The target is a peptidase inhibitor family I36 protein from Streptomyces.

Target sequence: MTSKRSKLSRTLAAVAITACSLFSASSTVAAQAGAPAAWECGEWSFCIYSGAGGTGSRLEMRDGVYDLGGVGGGVLDNNVHSVKNISGDAWCLYDYMGYEGLLTRIQDSYTGPISASIGEKVTSVQAC

Starting minibinder sequence: MEQIFTYDFEFRGRRYRVHVRLRAEANVFLIDLEIGGADDSPLEDLTDEERRELLRDYRRAYSHRNPEFLPFFRAQ

Modelled complex:
């Protein structure tokens, strides 16, 4: 049994960091791989997000959803915290499935938060 | 995973195809609409504004079809 797994990672990382720090490269900020891209939304779409700031689970729509409870095990049902509307149309958020119980209307070009008292009730969504 | 539905839709006296594309991958879900031409209704005859108007008219007329999409999303 050979267990020569001593800690060498810090020494090698220090050499690499020294080379990068001599250039004052701002690219180290851009090199953070795996960070989720916020506010992803296709052209001409309405997007809703479970997280704040355009993060979390995302539904990107060019057509409405009758029942969010039936999408991805309900990850967005009663759980909408931000939206992005680049669809060219207004979109309505409803409390009940089947476009009943209007909660709010999201104007075209709005990107931002939904109050929790509204977003935590949303179950259907359509252009209006 | 992806599923596509195709419907006819009349816009300004001409018949177009509308493709509803459903996609689900991890925590991202898409309901997309694409316009397809027909033999006598080529897409090149539509401006970008007209294409947007067509899709807006389509979704307002046919939002009631959206329950048909739930089986796809429930399977994900």
């Amino acid at each position: 049994m050979t267990s020569k797994r001593s800690k060498l990672s810090r020494t090698l990382a220090a050499v690499a960091i020294t080379a990068c720090s001599l250039f004052s490269a701002s690219s180290t900020v851009a090199a953070q791989a795996g960070a989720p891209a916020a506010w992803e939304c296709g052209e001409w779409s309405f997007c809703i997000y479970s997280g704040a700031g355009g993060t979390g689970s995302r539904l990107e729509m060019r057509d409405g959803v009758y029942d969010l409870g039936g999408v991805g095990g309900g990850v967005l049902d009663n759980n909408v915290h931000s939206v992005k509307n680049i669809s060219g149309d207004a979109w309505c958020l409803y409390d009940y499935m089947g476009y009943e119980g209007l909660l709010t209307r999201i104007q075209d070009s709005y990107t931002g938060p939904i109050s929790a008292s509204i977003g935590e009730k949303v179950t259907s969504v359509q252009a209006c | 995973m992806e599923q596509i539905f195709t419907y006819d839709f009349e816009f300004r006296g001409r018949r177009y195809r509308v493709h509803v594309r459903l996609r689900a991958e991890a925590n991202v879900f898409l309901i997309d609409l694409e316009i397809g031409g027909a033999d006598d209704s080529p897409l090149e005859d539509l401006t970008d504004e007209e294409r947007r108007e067509l899709l807006r008219d389509y979704r307002r007329a046919y939002s009631h079809r959206n329950p048909e999409f739930l089986p796809f999303f429930r399977a994900q």

All the structures and effects on binding described here come from computational prediction, and none has been measured in a laboratory.

## Step 1: R59H

True or false: R59H would bind better than the starting design, our first reference? False, it is predicted to bind less well.

On the binder's helix, Arg59 forms a salt bridge with target Asp89 and lies against Asp63, Trp91 and Ala127. Histidine gains a hydrogen bond to the backbone of target Arg62 but loses Asp89 and Trp91. A shorter, mostly neutral side chain probably suits this acidic patch poorly.

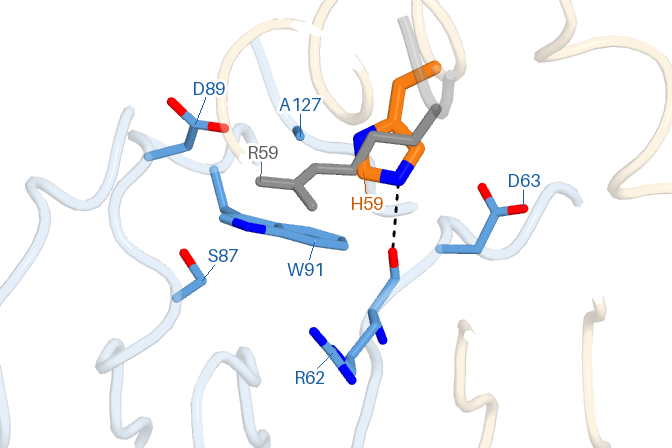
R59H, with the old side chain in gray, the new one in orange, and target Arg62, Asp63, Asp89, Trp91 and Ala127 in blue. These views use one predicted model apiece and draw its polar contacts as dashes; only those that persist from model to model count as bonds in the text.

## Step 2: N27D+F69R

What's the verdict on N27D+F69R? Strongly unfavourable, with much weaker predicted binding.

In the reference, the binder's loop residue Asn27 touches target Ser57 and hydrogen-bonds to the backbones of Gly56 and Arg58, while its helical Phe69 only grazes target Asp63. The variant cannot be placed reliably on the target, so either new charge could be responsible.

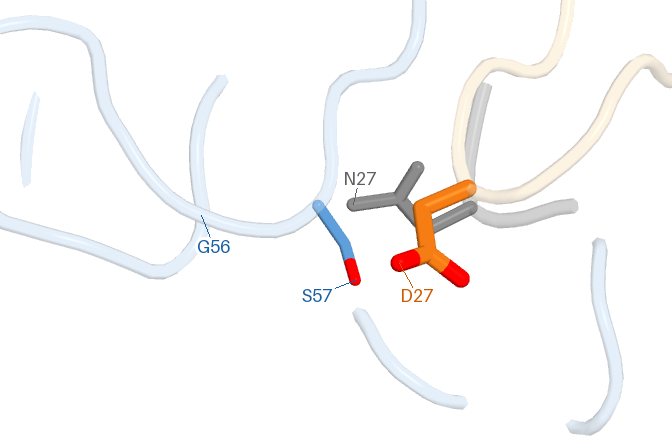
N27D beside target Gly56 and Ser57.

## Step 3: F73Y+R74M

Is it true that F73Y+R74M would leave binding unaffected? No, binding is expected to drop.

Near the end of the binder's helix, Phe73 rests on target Val71, and Arg74 pairs with target Asp67 and shares a backbone hydrogen bond with Gly70. Tyr73 holds no lasting contact, and Met74 merely brushes target Val71 and Gly72. This end of the helix seems to loosen, though the substitutions cannot be judged separately.

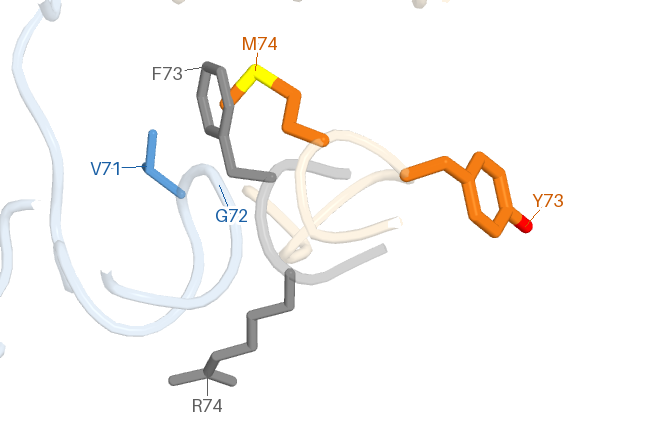
F73Y+R74M near target Val71 and Gly72, with the old binder overlaid on the new pose.

## Step 4: F29L+N66S

How would you characterise the outcome of F29L+N66S? Predicted binding is severely impaired.

Phe29, on the binder's third strand, pairs its backbone with target Arg58 and Glu60 and nestles among Leu59, Val71, Gly72 and Val75. Binder Asn66 hydrogen-bonds from the helix to target Gly64 and Tyr99. No dependable complex emerges for the variant. Leucine may underfill the hydrophobic patch, or serine may fall short of its partners.

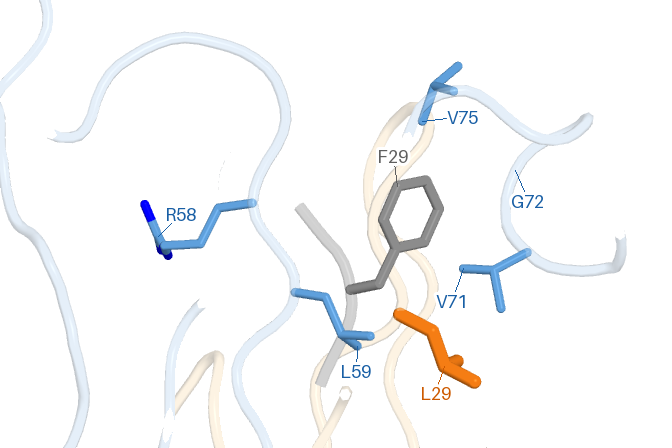
F29L overlaid on the earlier pose, among target Arg58, Leu59, Val71, Gly72 and Val75.

## Step 5: R56H+R74N

True or false: R56H+R74N would outperform the reference? False, the two roughly tie in predicted binding, and the reference stays.

On the binder's helix, His56 keeps arginine's contact with target Asp89 and adds a hydrogen bond to it. Binder Asn74 gives up the salt bridge to target Asp67 but retains the backbone bond to Gly70. That salt bridge appears dispensable, unless gains elsewhere offset its loss.

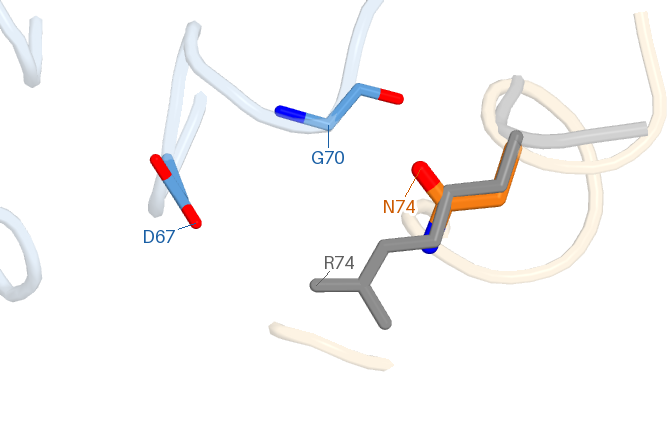
R74N beside target Asp67 and Gly70.

## Step 6: F29K+R74N

What's the verdict on F29K+R74N? Unfavourable, with a large fall in computed binding.

The variant has no trustworthy bound arrangement to inspect. Because R74N is tolerated in step 5, suspicion falls on F29K, which replaces the binder's aromatic ring with a flexible, charged chain beside the hydrophobic target residues Leu59, Val71 and Val75.

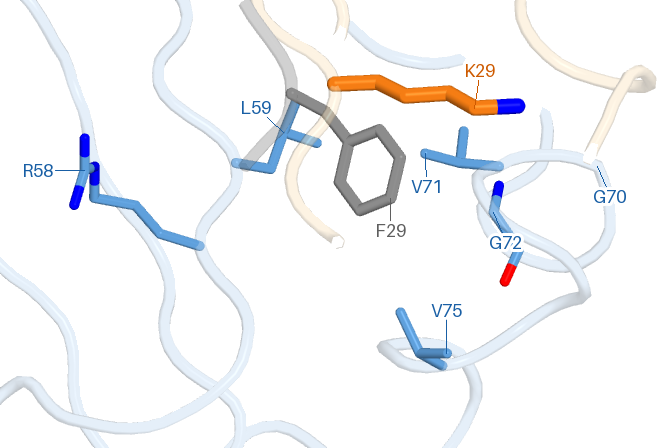
F29K superimposed on the earlier pose, near target Leu59, Val71, Gly72 and Val75.

## Step 7: R51D+F73L

Would R51D+F73L leave binding unaffected? No, the prediction is that it weakens.

The binder's helical Arg51 only skims target Trp44, and Asp51 has no stable target contact. Binder Leu73 still meets target Val71, as phenylalanine does, but the binder shifts on the target. The contacts do not reveal whether the charge reversal or the smaller side chain matters more.

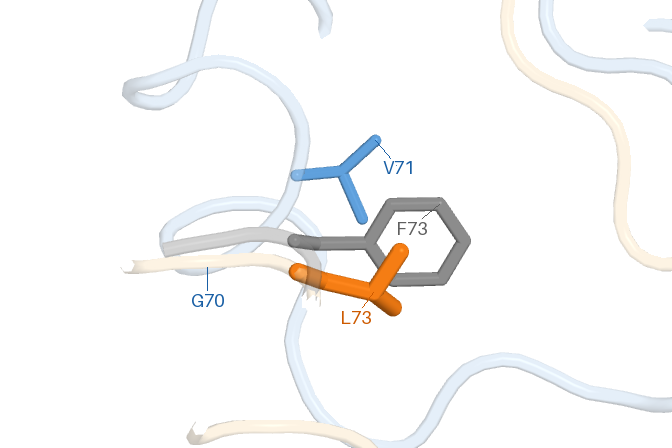
F73L near target Gly70 and Val71, with the old binder overlaid on the new pose.

## Step 8: I31R+F73W

How would you describe binding after I31R+F73W? It is predicted to be greatly impaired.

The binder's strand residue Ile31 pairs its backbone with target Glu60 and Arg62 and touches Leu59, Met61 and Asp63. The variant's position on the target is too uncertain to read. Arginine may fit badly on this partly hydrophobic surface, and tryptophan may be too bulky beside target Val71.

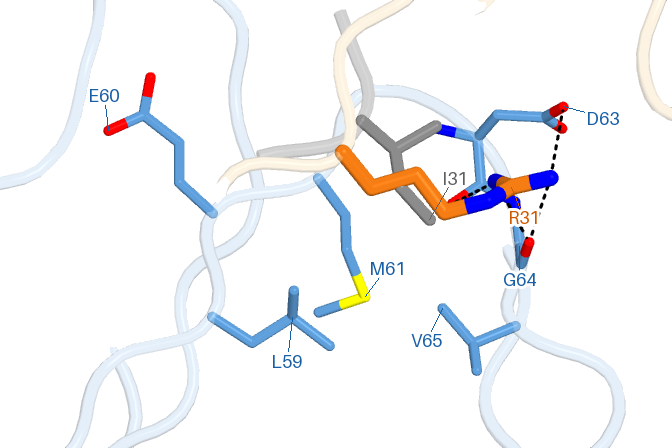
I31R among target Leu59, Glu60, Met61, Asp63 and Val65.

## Step 9: N27S+L33F

True or false: N27S+L33F would bind better than the reference? False, it is expected to underperform by a wide margin.

Binder Ser27 keeps the contacts with target Ser57 and Arg58 but lacks asparagine's hydrogen bond to Gly56. On the binder's strand, Phe33 meets target Arg62 and Asp63 as leucine does, while binder Ile31 loses target Leu59. The strand may sit less snugly, but these modest changes hardly explain so large a drop.

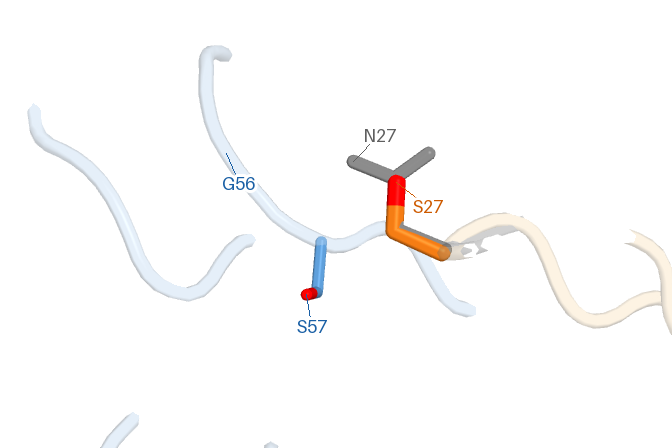
N27S beside target Gly56 and Ser57.

## Step 10: P42N+N66Q

What's the verdict on P42N+N66Q? Favourable: predicted binding improves, and both substitutions enter the reference.

Binder Gln66, a methylene longer than asparagine, keeps the hydrogen bond to target Tyr99 and trades the one to Gly64 for one to Asp63, touching both residues. Binder Ile31 meanwhile loses target Leu59 and Met61. Glutamine's reach plausibly helps, but P42N, in a binder loop with no persistent target contact, could contribute indirectly.

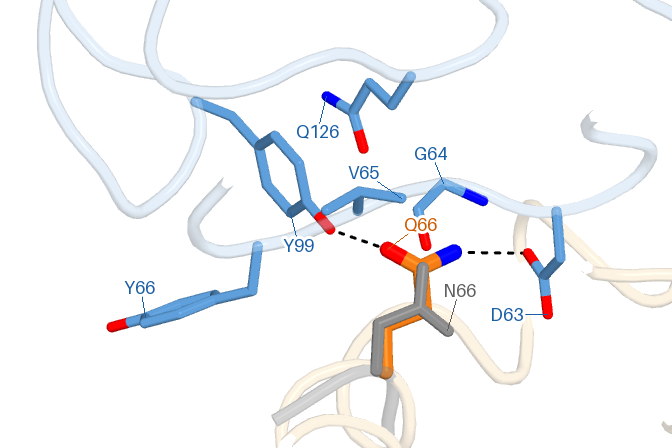
N66Q among target Asp63, Gly64, Tyr66 and Tyr99.

## Step 11: R59K+F73Q

Is it true that binding would be unaffected by R59K+F73Q? No, modelled binding drops steeply.

In the new reference, binder Arg59 bridges to target Asp89 and hydrogen-bonds to the backbone of Arg62. The variant yields no convincing complex. Lysine keeps the charge but lacks arginine's broad hydrogen-bonding group, while glutamine offers target Val71 a polar amide in place of a ring. Either could be costly.

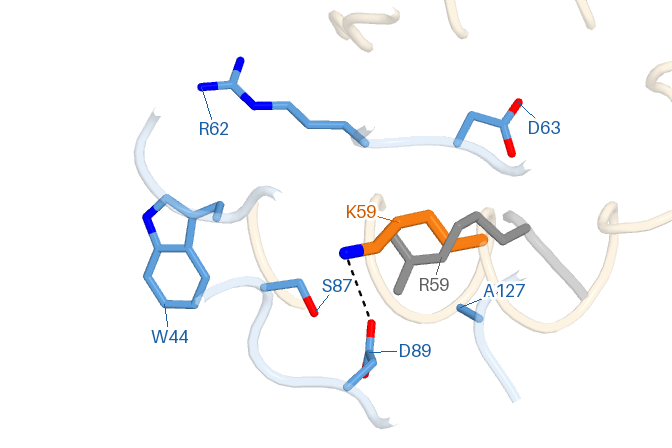
R59K among target Trp44, Arg62, Asp63, Asp89 and Ala127.

## Step 12: R52Y+F73M

How would you characterise the effect of R52Y+F73M? Computed binding is heavily impaired.

On the binder's helix, Tyr52 keeps arginine's contact with target Trp44 and adds a hydrogen bond to the backbone of Gly88. Binder Met73 still touches target Val71. Despite other gains, binder Arg56 loses its salt bridge to target Asp89, and binder Gln66 its bond to target Tyr99. Such losses may outweigh the additions.

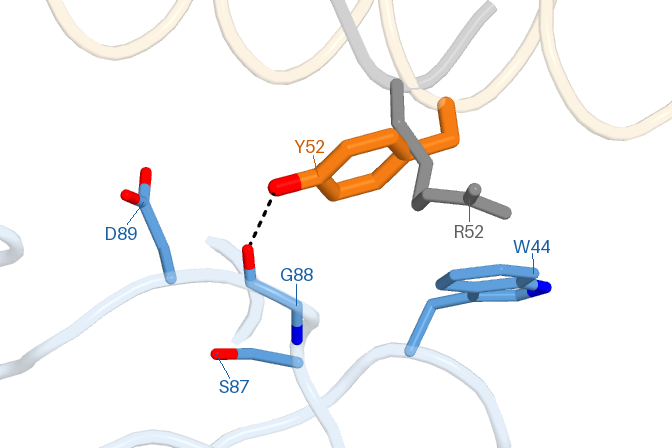
R52Y beside target Trp44, Ser87, Gly88 and Asp89.

## Step 13: L30T+L43V

True or false: L30T+L43V would outperform the reference? True, it is predicted to bind better, and both substitutions are carried forward.

The binder's strand residue Leu30 leans on target Glu60, whereas Thr30 makes only glancing contact with target Leu59 and Glu60. Binder loop position 43 has no consistent target contact either way. The contacts do not explain the gain, though threonine's preference for strands might steady the binder.

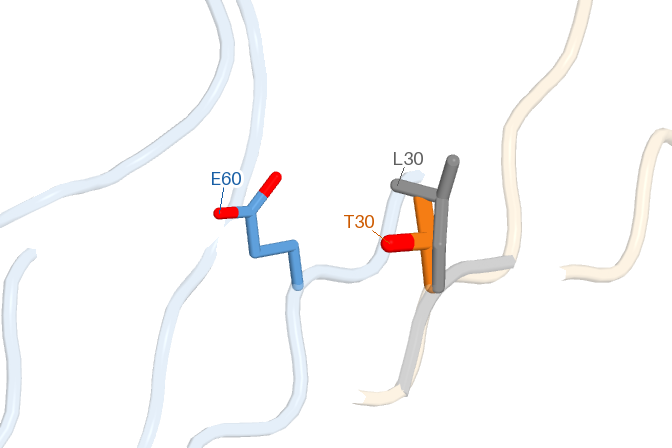
L30T beside target Glu60.

## Step 14: R52E+R59L

What's the verdict on R52E+R59L? Very unfavourable, with far weaker binding expected.

The binder gives up Arg52, which lies against target Trp44, and Arg59, which pairs with target Asp89, and no reliable placement is found. Removing positive charges and adding a negative one probably mismatches the acidic surface around target Asp63 and Asp89.

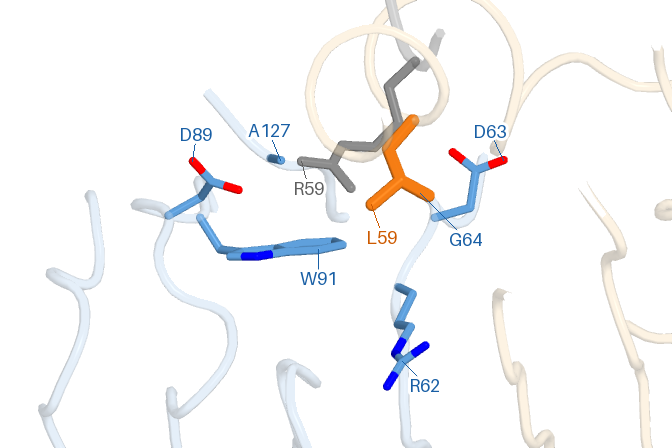
R59L overlaid on the earlier pose, near target Arg62, Asp63, Asp89, Trp91 and Ala127.

## Step 15: I31M+F73M

Would binding stay the same with I31M+F73M? No, it is predicted to fall sharply.

Binder Met31 preserves isoleucine's strand pairing and also reaches target Val65. Binder Met73 stays on target Val71 and adds a backbone bond with Gly72. However, binder Arg59 and Arg74 no longer nestle against target Ala127 and Gly70, respectively. The contacts leave the size of the fall unexplained, although flexible methionines may cost more to hold in place.

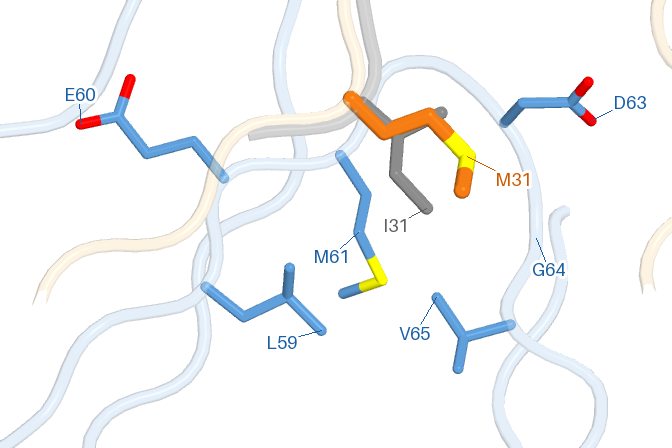
I31M among target Leu59, Glu60, Met61, Asp63 and Val65.

## Step 16: R52H+Y58H

How would you sum up R52H+Y58H? Predicted binding is essentially unchanged, and the reference stands.

Binder His52 stays against target Trp44, adding contact with Gly88 and a hydrogen bond to Asp89. Further along the binder's helix, His58 loses tyrosine's faint contact with target Asp63. The changes may each matter little, or they may cancel.

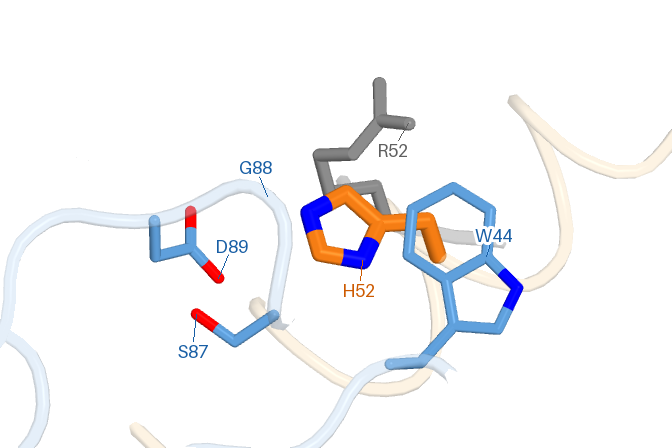
R52H beside target Trp44, Ser87, Gly88 and Asp89.

## Step 17: R52L

True or false: R52L would bind better than the reference? True, modelled binding improves, and the substitution is kept.

Binder Leu52 rests on target Trp44 just as arginine does, and the gain comes despite binder Asp32 losing its salt bridge to target Arg62. This substitution acts alone, so it earns the credit. No new contact explains the result, but a compact hydrophobic side chain may cover the indole ring at less cost than a long, charged one.

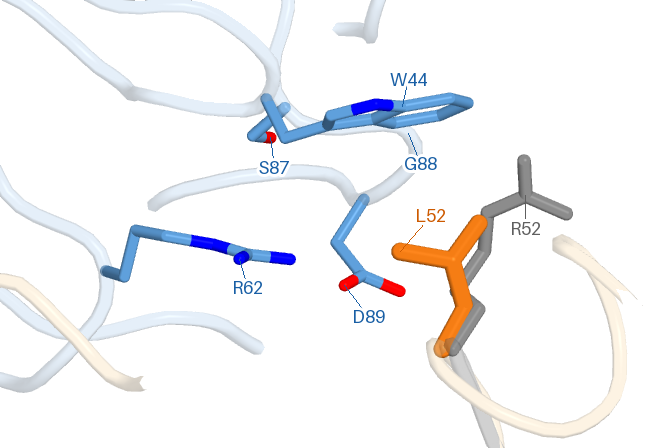
R52L with target Trp44, Arg62, Ser87, Gly88 and Asp89.

## What the target wants

The best design carries L30T+P42N+L43V+R52L+N66Q. Its interface is modelled with confidence, and it is predicted to bind far better than the starting design.

Final sequence: MEQIFTYDFEFRGRRYRVHVRLRAEANVFTIDLEIGGADDSNVEDLTDEERLELLRDYRRAYSHRQPEFLPFFRAQ

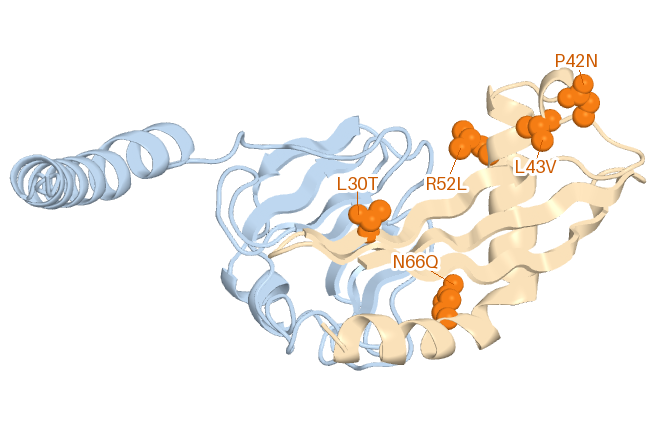
The whole final complex, with the target in pale blue, the binder in pale orange and the side chains that differ from the start as orange spheres.

The predictions favour a binder whose residues 27 to 33 run alongside target Arg58 to Arg62, joined by backbone hydrogen bonds. They favour keeping Asn27 in the loop, aromatic Phe29 against target Leu59 and Val71, and branched, hydrophobic Ile31 and Leu33. Replacements at these positions fare much worse, though always alongside a second substitution. Threonine is welcome at position 30, at least together with Val43.

On the binder's helix, the predictions favour leucine at 52 against target Trp44, arginine at 59 by target Asp63 and Asp89, and phenylalanine at 73 on target Val71. Glutamine at 66, introduced with Asn42, supplies hydrogen bonds to target Asp63 and Tyr99. Only the preferences at 52 and 59 rest on single substitutions, and binder positions 56, 58 and 74 appear to allow some variation.

The predictions argue against putting charge at binder position 29 or 31 and against replacing Arg59 or Phe73, even with similar side chains. Extra contacts alone are a poor reason to keep a substitution, since several variants gain them without any rise in predicted binding.